Q: The target is a DUF2513 domain-containing protein from Pseudomonas, with this sequence: MVRDKNFAKSILQFVEMHDQSRGVNTDMAKLALINYPAMGDSFNYHLDLLVGGGYLRREFTADHAQSFLLLTWTGHDLLETL

The starting binder is a nanobody, numbered sequentially along its chain: QVQLQESGGGSVQAGGSLRLSCVASGSILRTLYMDWYRQAPGKQRELVAGINIVDYTIYGDFVKGRFTISRDNAKNTVYLQMDSLKPEDTAVYYCAARVLISGDRVEDYWGHGTQVTVSS

Here is the predicted structure of the unmutated complex.
């Protein structure tokens, strides 16, 4: 997998634009950003990079059935440079 | 119910340009992404271009900068500007969309297609 800064930006932008009190549902972000099946692996790859880098925080429900994405301070800073 | 209607197809000489439009209508809370596909006789349908809700774009390798996808959120419309057209671009062009109907209900729709013919 190769890092695509423009796709990473689209994930950050979606989270910023659709953030609600609990963050953005991860499954909804996938549905909104994946135009065709091959992008599913690219979404997971970029999400892992953004969460691991501290640009997004991922919060799971107690049963781990769903998760929510929250844009961090450094995630906002990164989005401004992209 | 949601409908996708393509327009702007037609015949053009090689080197010419066309602009395709696709309008999504019906009970739509939000359009998540819209794509253009094409299919020539005897060939598989292939992705031409796509644009998502935050304007991230993708293009098929064969496009090589000749086509540009854009959208007008106020009109639920996506456009495909096709420049430097070649006879190999002759195909039926289909609009496809993923839309949010209500709450968490997401559905995929396809248009009926518009013919593009490029003569040498």
């Amino acid at each position: 997998m190769v890092r695509d800064k423009n796709f990473a930006k689209s994930i950050l932008q979606f989270v910023e634009m659709h953030d609600q009190s609990r963050g953005v549902n991860t499954d909804m972000a996938k549905l909104a950003l994946i135009n065709y099946p091959a992008m599913g692996d690219s979404f997971n790859y970029h999400l892992d990079l953004l969460v691991g880098g501290g640009y997004l925080r991922r919060e799971f429900t107690a049963d781990h059935a769903q998760s929510f994405l929250l844009l961090t301070w450094t995630g906002h800073d990164l989005l401004e440079t992209l | 119910q949601v409908q996708l209607q393509e327009s702007g197809g037609g015949s053009v000489q090689a080197g010419g340009s066309l602009r395709l439009s696709c309008v999504a209508s019906g009970s739509i809370l939000r359009t998540l992404y819209m794509d253009w596909y094409r299919q020539a006789p005897g060939k598989q349908r292939e992705l031409v271009a796509g644009i998502n809700i935050v304007d991230y774009t993708i293009y098929g390798d064969f496009v090589k900068g000749r086509f540009t996808i854009s959208r007008d959120n106020a009109k639920n419309t996506v456009y495909l500007q096709m420049d430097s057209l070649k006879p190999e671009d002759t195909a039926v062009y289909y609009c496809a969309a993923r839309v949010l109907i209500s709450g968490d209900r997401v559905e995929d729709y396809w248009g009926h297609g518009t013919q593009v013919t490029v003569s040498s």

A: Every structure and binding outcome here is computed, and none comes from an experiment.

Q: The first candidate combines Y33S in the binder's CDR1 with V54L and Y56I in CDR2. Y33 rests against target I34 and N35, and V54 against target S10 and Q13. Y56 hydrogen-bonds to target D4 and touches N6, F7 and M39. Are these mutations expected to enhance or reduce affinity?

A: Expected to reduce it, so the starting design stays. No reliable binding pose emerges. Isoleucine cannot make tyrosine's hydrogen bond, which may matter, but no single mutation can be blamed.

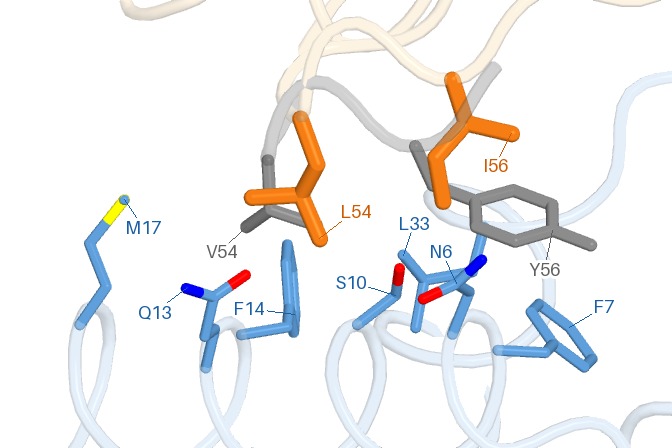
V54L and Y56I near target N6, F7, S10 and Q13, with old side chains gray, new ones orange and target residues blue. In every panel, a dashed line is a polar contact in that particular model; the text follows the consensus of the predictions, so the two can differ.

Q: What's Y33P alone likely to do to binding, replacing that tyrosine against target I34 and N35?

A: Likely enhance it greatly, and it is carried forward. Proline keeps those neighbors and adds target A32. Nearby, the backbone of binder I51 gains a hydrogen bond to target N35, and binder N52 gains one to the backbone of target L33, although binder I58 loses target M39. The compact, rigid ring probably lets both binder loops settle closer to the target.

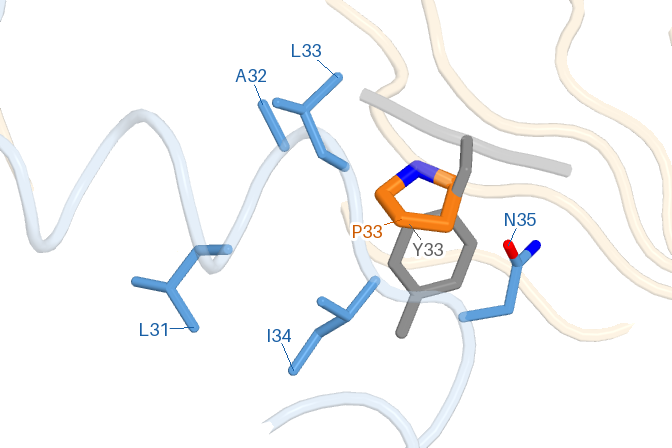
Y33P beside target A32, I34 and N35.

Q: Binder Y56 now hydrogen-bonds to target D4 and lies against D4, N6 and F7. Verdict on Y56H?

A: Predicted to be detrimental, so tyrosine stays. Histidine keeps target N6 and F7 but loses D4, presumably because it lacks tyrosine's reach to the carboxylate. New contacts from binder V54 to target F14 and binder I58 to target M39 do not compensate.

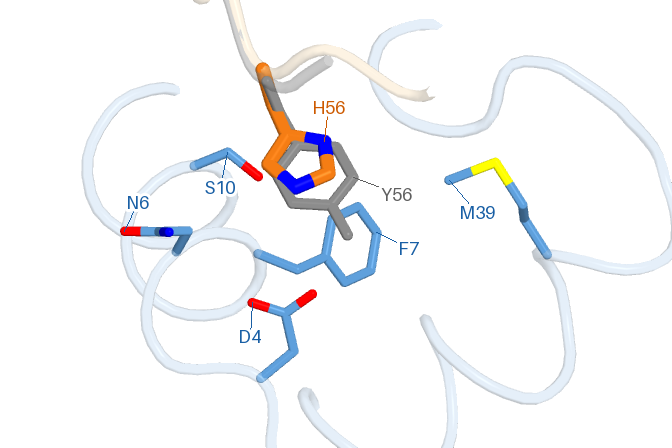
Y56H with target D4, N6 and F7.

Q: Binder L32, in CDR1, touches only target A32. Is L32W expected to raise or lower affinity?

A: Expected to do neither, and it is not kept. Tryptophan reaches target M28 and L31 as well as A32, and binder I58 picks up target M39, while binder I53 loses target A32. The contacts don't explain why the broader coverage brings no clear gain.

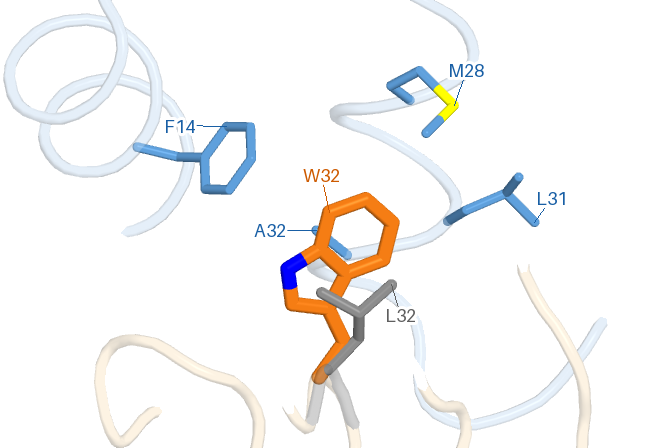
L32W among target F14, M28, L31 and A32.

Q: Now L32W comes with R30E in CDR1 and I58V in CDR2. Binder L32 touches target A32, R30 only grazes target H18, and I58 sits on target N35 and Y36. What are they likely to do to binding?

A: Likely enhance it, and all three enter the best design so far. Glutamate lies against target H18 and hydrogen-bonds to it, tryptophan covers target F14, M28, L31 and A32, and valine adds target M39. Binder I53 loses target A32, and binder V106 loses target L31. A carboxylate is a natural partner for histidine, but this candidate cannot apportion the credit.

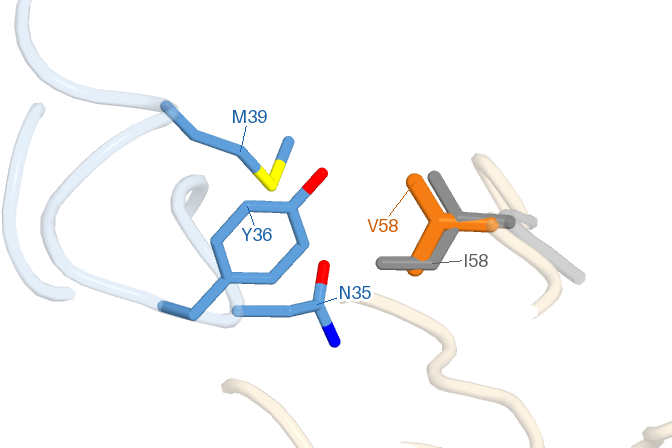
I58V against target N35, Y36 and M39.

Q: Verdict on reverting with W32L, when that tryptophan spans target F14, M28, L31 and A32?

A: Detrimental in the prediction, so tryptophan stays. Leucine holds only target A32, which binder I53 also regains. Tryptophan therefore helps alongside binder E30 and V58, though it was neutral without them. Perhaps the difference is that its ring now reaches target F14.

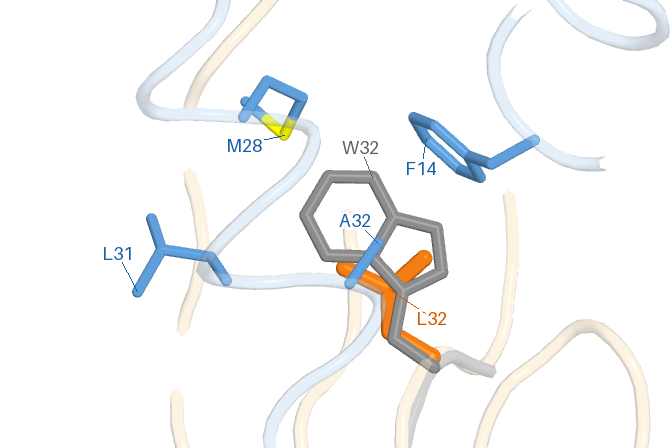
W32L facing target F14, M28, L31 and A32.

Q: Binder P33 nestles against target A32, I34 and N35. Is P33K expected to strengthen or weaken binding?

A: Expected to weaken it greatly, so proline remains. Lysine hydrogen-bonds to the backbone of target N35, and binder I53 gains target M17. However, position 33 loses target A32 and I34, and the bond from binder I51's backbone to target N35 disappears. Like the original tyrosine, lysine may be too large for the close fit that proline allows.

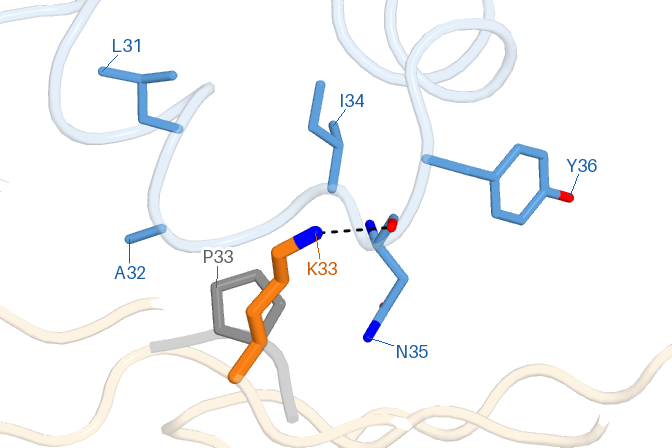
P33K near target A32, I34 and N35.

Q: Binder V54 contacts S10 and Q13 on a target helix. What's V54H likely to do to binding?

A: Likely enhance it, and this becomes the best design so far. Histidine keeps both contacts, extends to target F14 and M17, and hydrogen-bonds to the backbone of F14. Binder N52 also gains a hydrogen bond to target S10. A flat ring with polar nitrogens seems well suited to this partly polar, partly greasy surface.

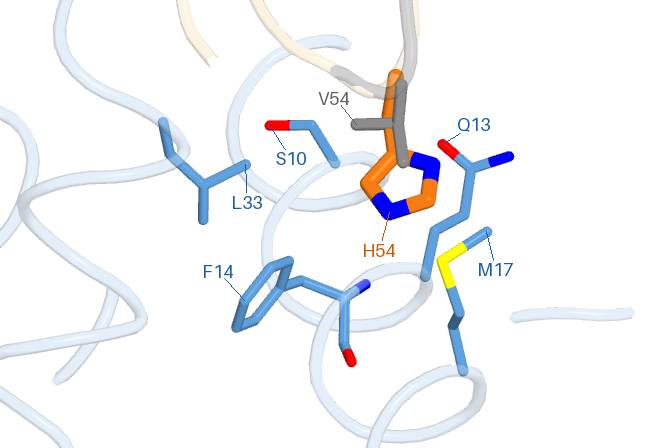
V54H along target S10, Q13, F14 and M17.

Q: Next come I53Y in CDR2, and R98K and V106I in CDR3. Binder I53 touches target F14, R98 lies on target L31 and hydrogen-bonds to its backbone, and V106 touches target M28. Verdict?

A: Computed to be detrimental, and none is kept. Tyrosine adds target M17 and H18, plus a bond between its backbone and that of target A32. Isoleucine and binder P33 both gain target L31. Lysine still touches L31 but lacks arginine's hydrogen bond. That loss might outweigh the gains, though the mutations are not separated.

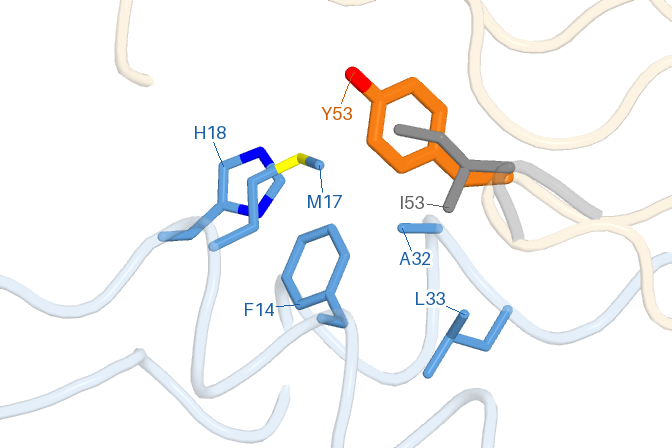
I53Y beside target F14, M17, H18 and A32.

Q: What about G50L in CDR2, with R98N and G103M in CDR3? Binder G50 only skims target N35, G103 skims target M28, and R98 holds the backbone of target L31. Is affinity expected to rise or fall?

A: Expected to fall sharply, so all three are dropped. The complex has no dependable pose from which to read contacts. Crowding where the glycines were and the loss of arginine's reach are both plausible causes.

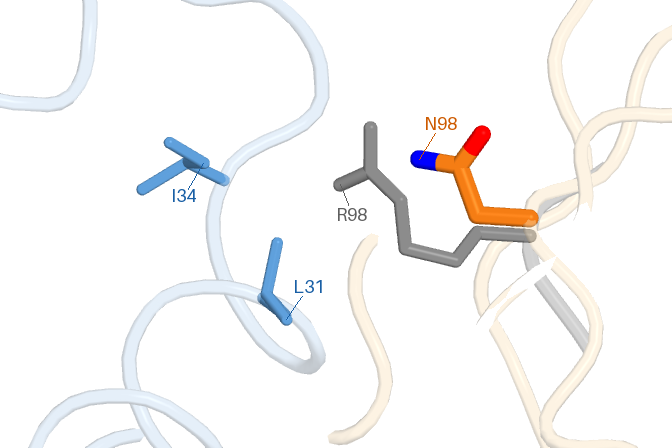
R98N laid onto the earlier design's pose, near target L31 and I34.

Q: Binder E30 rests on target H18 and hydrogen-bonds to it. What's the reversion E30R likely to do to binding?

A: Likely diminish it greatly, so glutamate stays. Arginine finds no stable partner, and binder W32 loses target F14, although binder R98 gains a hydrogen bond to the backbone of target I34. Arginine does bond to H18 in the starting design, but in this setting glutamate appears the better match, and it may help seat the nearby tryptophan.

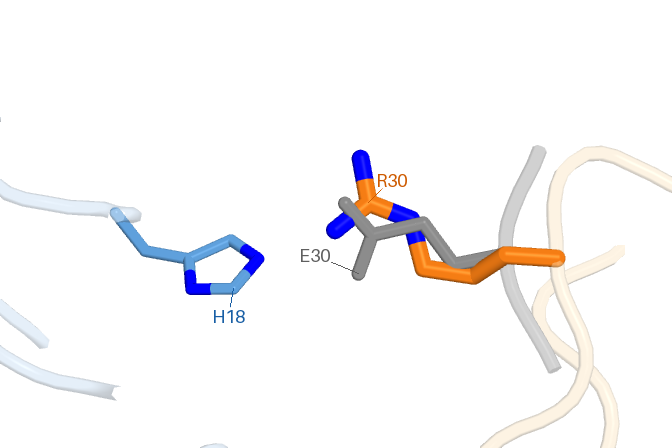
E30R next to target H18.

Q: Verdict on G103A, where the binder's glycine just brushes target M28?

A: Neutral, by prediction, and glycine is retained. Alanine makes equally little contact with M28. Its methyl group probably sits too far toward the edge of the interface to matter.

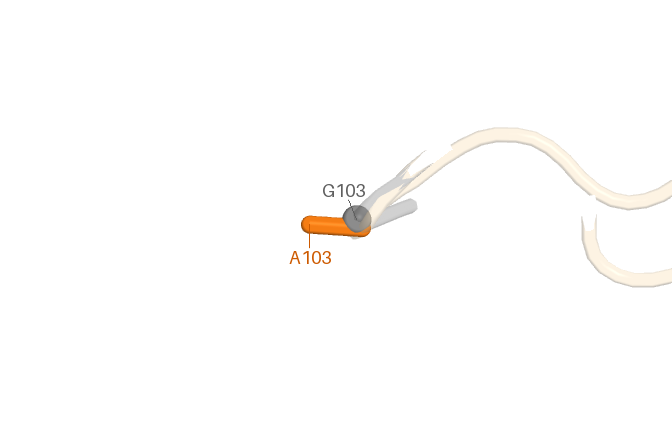
G103A, with no target residue close enough to be drawn.

Q: Is W32V expected to be affinity-enhancing or affinity-reducing, replacing the binder's ring over target F14, M28, L31 and A32?

A: Expected to be strongly reducing, and tryptophan stays. The modelled pose becomes uncertain. Valine is shorter even than leucine and presumably leaves most of this hydrophobic patch uncovered.

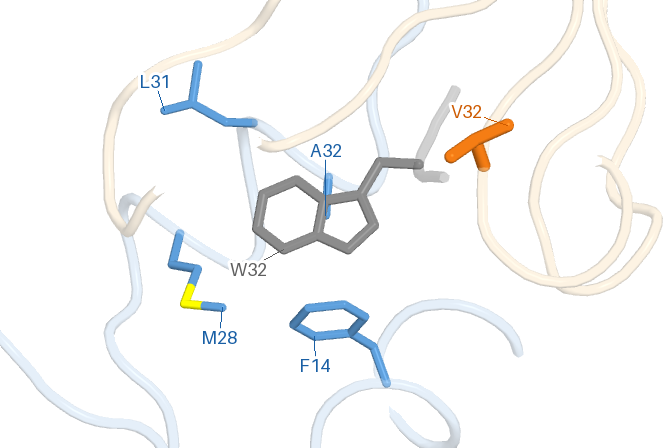
W32V with target F14, M28, L31 and A32.

Q: Another candidate joins M34Y and D35N in CDR1 with H54Y. Binder M34 hardly meets target N35, while binder D35 lies against it and hydrogen-bonds to it. H54 covers target S10, Q13, F14 and M17 and bonds to F14's backbone. What are these likely to do to binding?

A: Likely diminish it greatly, and none is adopted. The new Y34, through its backbone, and the new asparagine both hydrogen-bond to target N35, and binder R98 and I53 gain contacts. But Y54 trades target M17 for L33 and lacks the bond to F14. Binder W32 loses target F14 and M28, and binder E30 no longer lies snugly on target H18. The binder seems to shift away from useful contacts, though which mutation drives this is unclear.

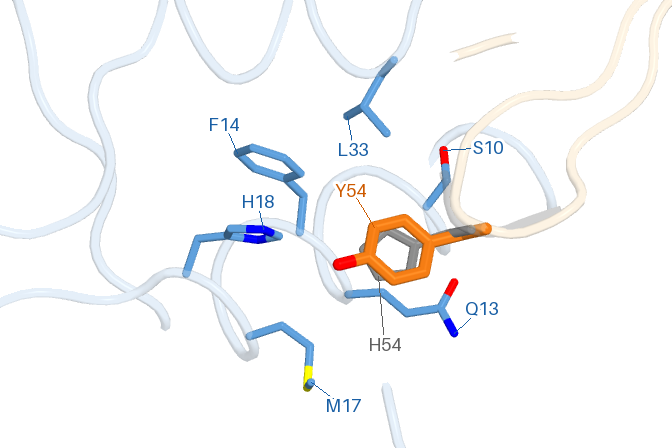
H54Y among target S10, Q13, F14, M17 and L33.

Q: Verdict on G50T alone, at the binder glycine that skims target N35?

A: Predicted to be strongly detrimental, so glycine stays. No trustworthy pose is found, as in the candidate carrying leucine here. Target N35 bonds to the backbone of the adjacent binder I51, so a bulkier residue at 50 may obstruct that close approach.

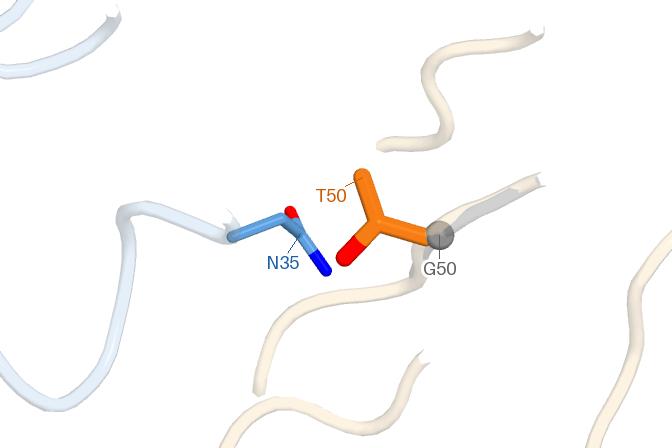
G50T laid onto the earlier design's pose, beside target N35.

Q: Is E30T expected to enhance or reduce affinity, given binder E30's hydrogen bond to target H18?

A: Expected to reduce it greatly, and glutamate remains. The binder's placement is too uncertain to give contacts. Threonine can form hydrogen bonds, but it is short and uncharged. Taken with the arginine result, this suggests that glutamate's reach and negative charge together suit H18.

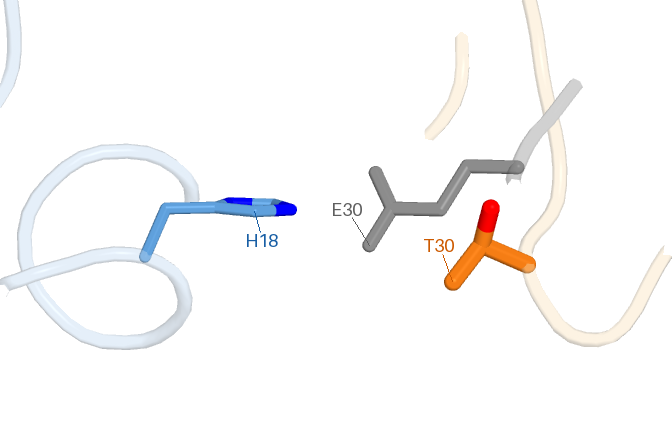
E30T near target H18.

Q: Binder L100, in CDR3, makes only marginal contact with target M28. What's L100F likely to do to binding?

A: Likely nothing, and leucine is kept. Phenylalanine settles on M28, and binder R98 gains a hydrogen bond to the backbone of target I34. Binder W32 and V106 already cover M28, so further contact there may add little.

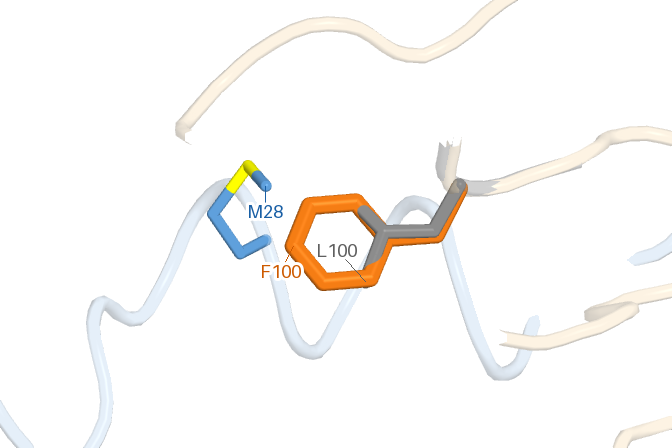
L100F against target M28.

Q: Which design comes out best overall?

A: The one carrying R30E, L32W, Y33P, V54H and I58V. It has a confidently modelled interface and is predicted to bind far better than the starting nanobody.

Its sequence is: QVQLQESGGGSVQAGGSLRLSCVASGSILETWPMDWYRQAPGKQRELVAGINIHDYTVYGDFVKGRFTISRDNAKNTVYLQMDSLKPEDTAVYYCAARVLISGDRVEDYWGHGTQVTVSS

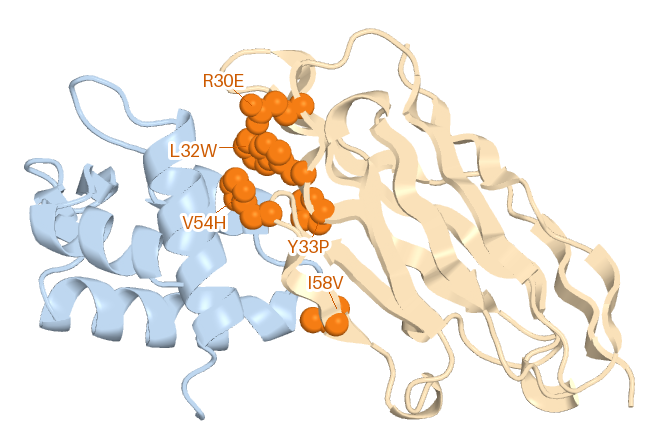
The final complex, with the target pale blue, the binder pale orange and side chains that differ from the start as orange spheres.

Q: What does this target want from a binder?

A: The predictions favor a close fit around target A32 through N35, with a compact proline at binder 33 and glycine at 50, while binder D35, I51 and N52 supply hydrogen bonds. They favor glutamate at 30 for target H18 and, alongside it, tryptophan at 32 over the hydrophobic patch of target F14, M28, L31 and A32. Histidine at 54 suits the helix bearing target S10, Q13, F14 and M17, and tyrosine at 56 has the reach for target D4.

Binder V58 and framework L47 cover target Y36, I53 meets target F14, and R98 holds the backbone of target L31, though none of these is tested alone.

The predictions argue against bulk at binder 50, tyrosine or lysine at 33, smaller side chains at 32 or 56, and arginine or threonine at 30. The mutations tried singly at 100 and 103, near target M28, make little predicted difference. Extra contacts are no guarantee of a gain, especially when they come at the cost of established ones.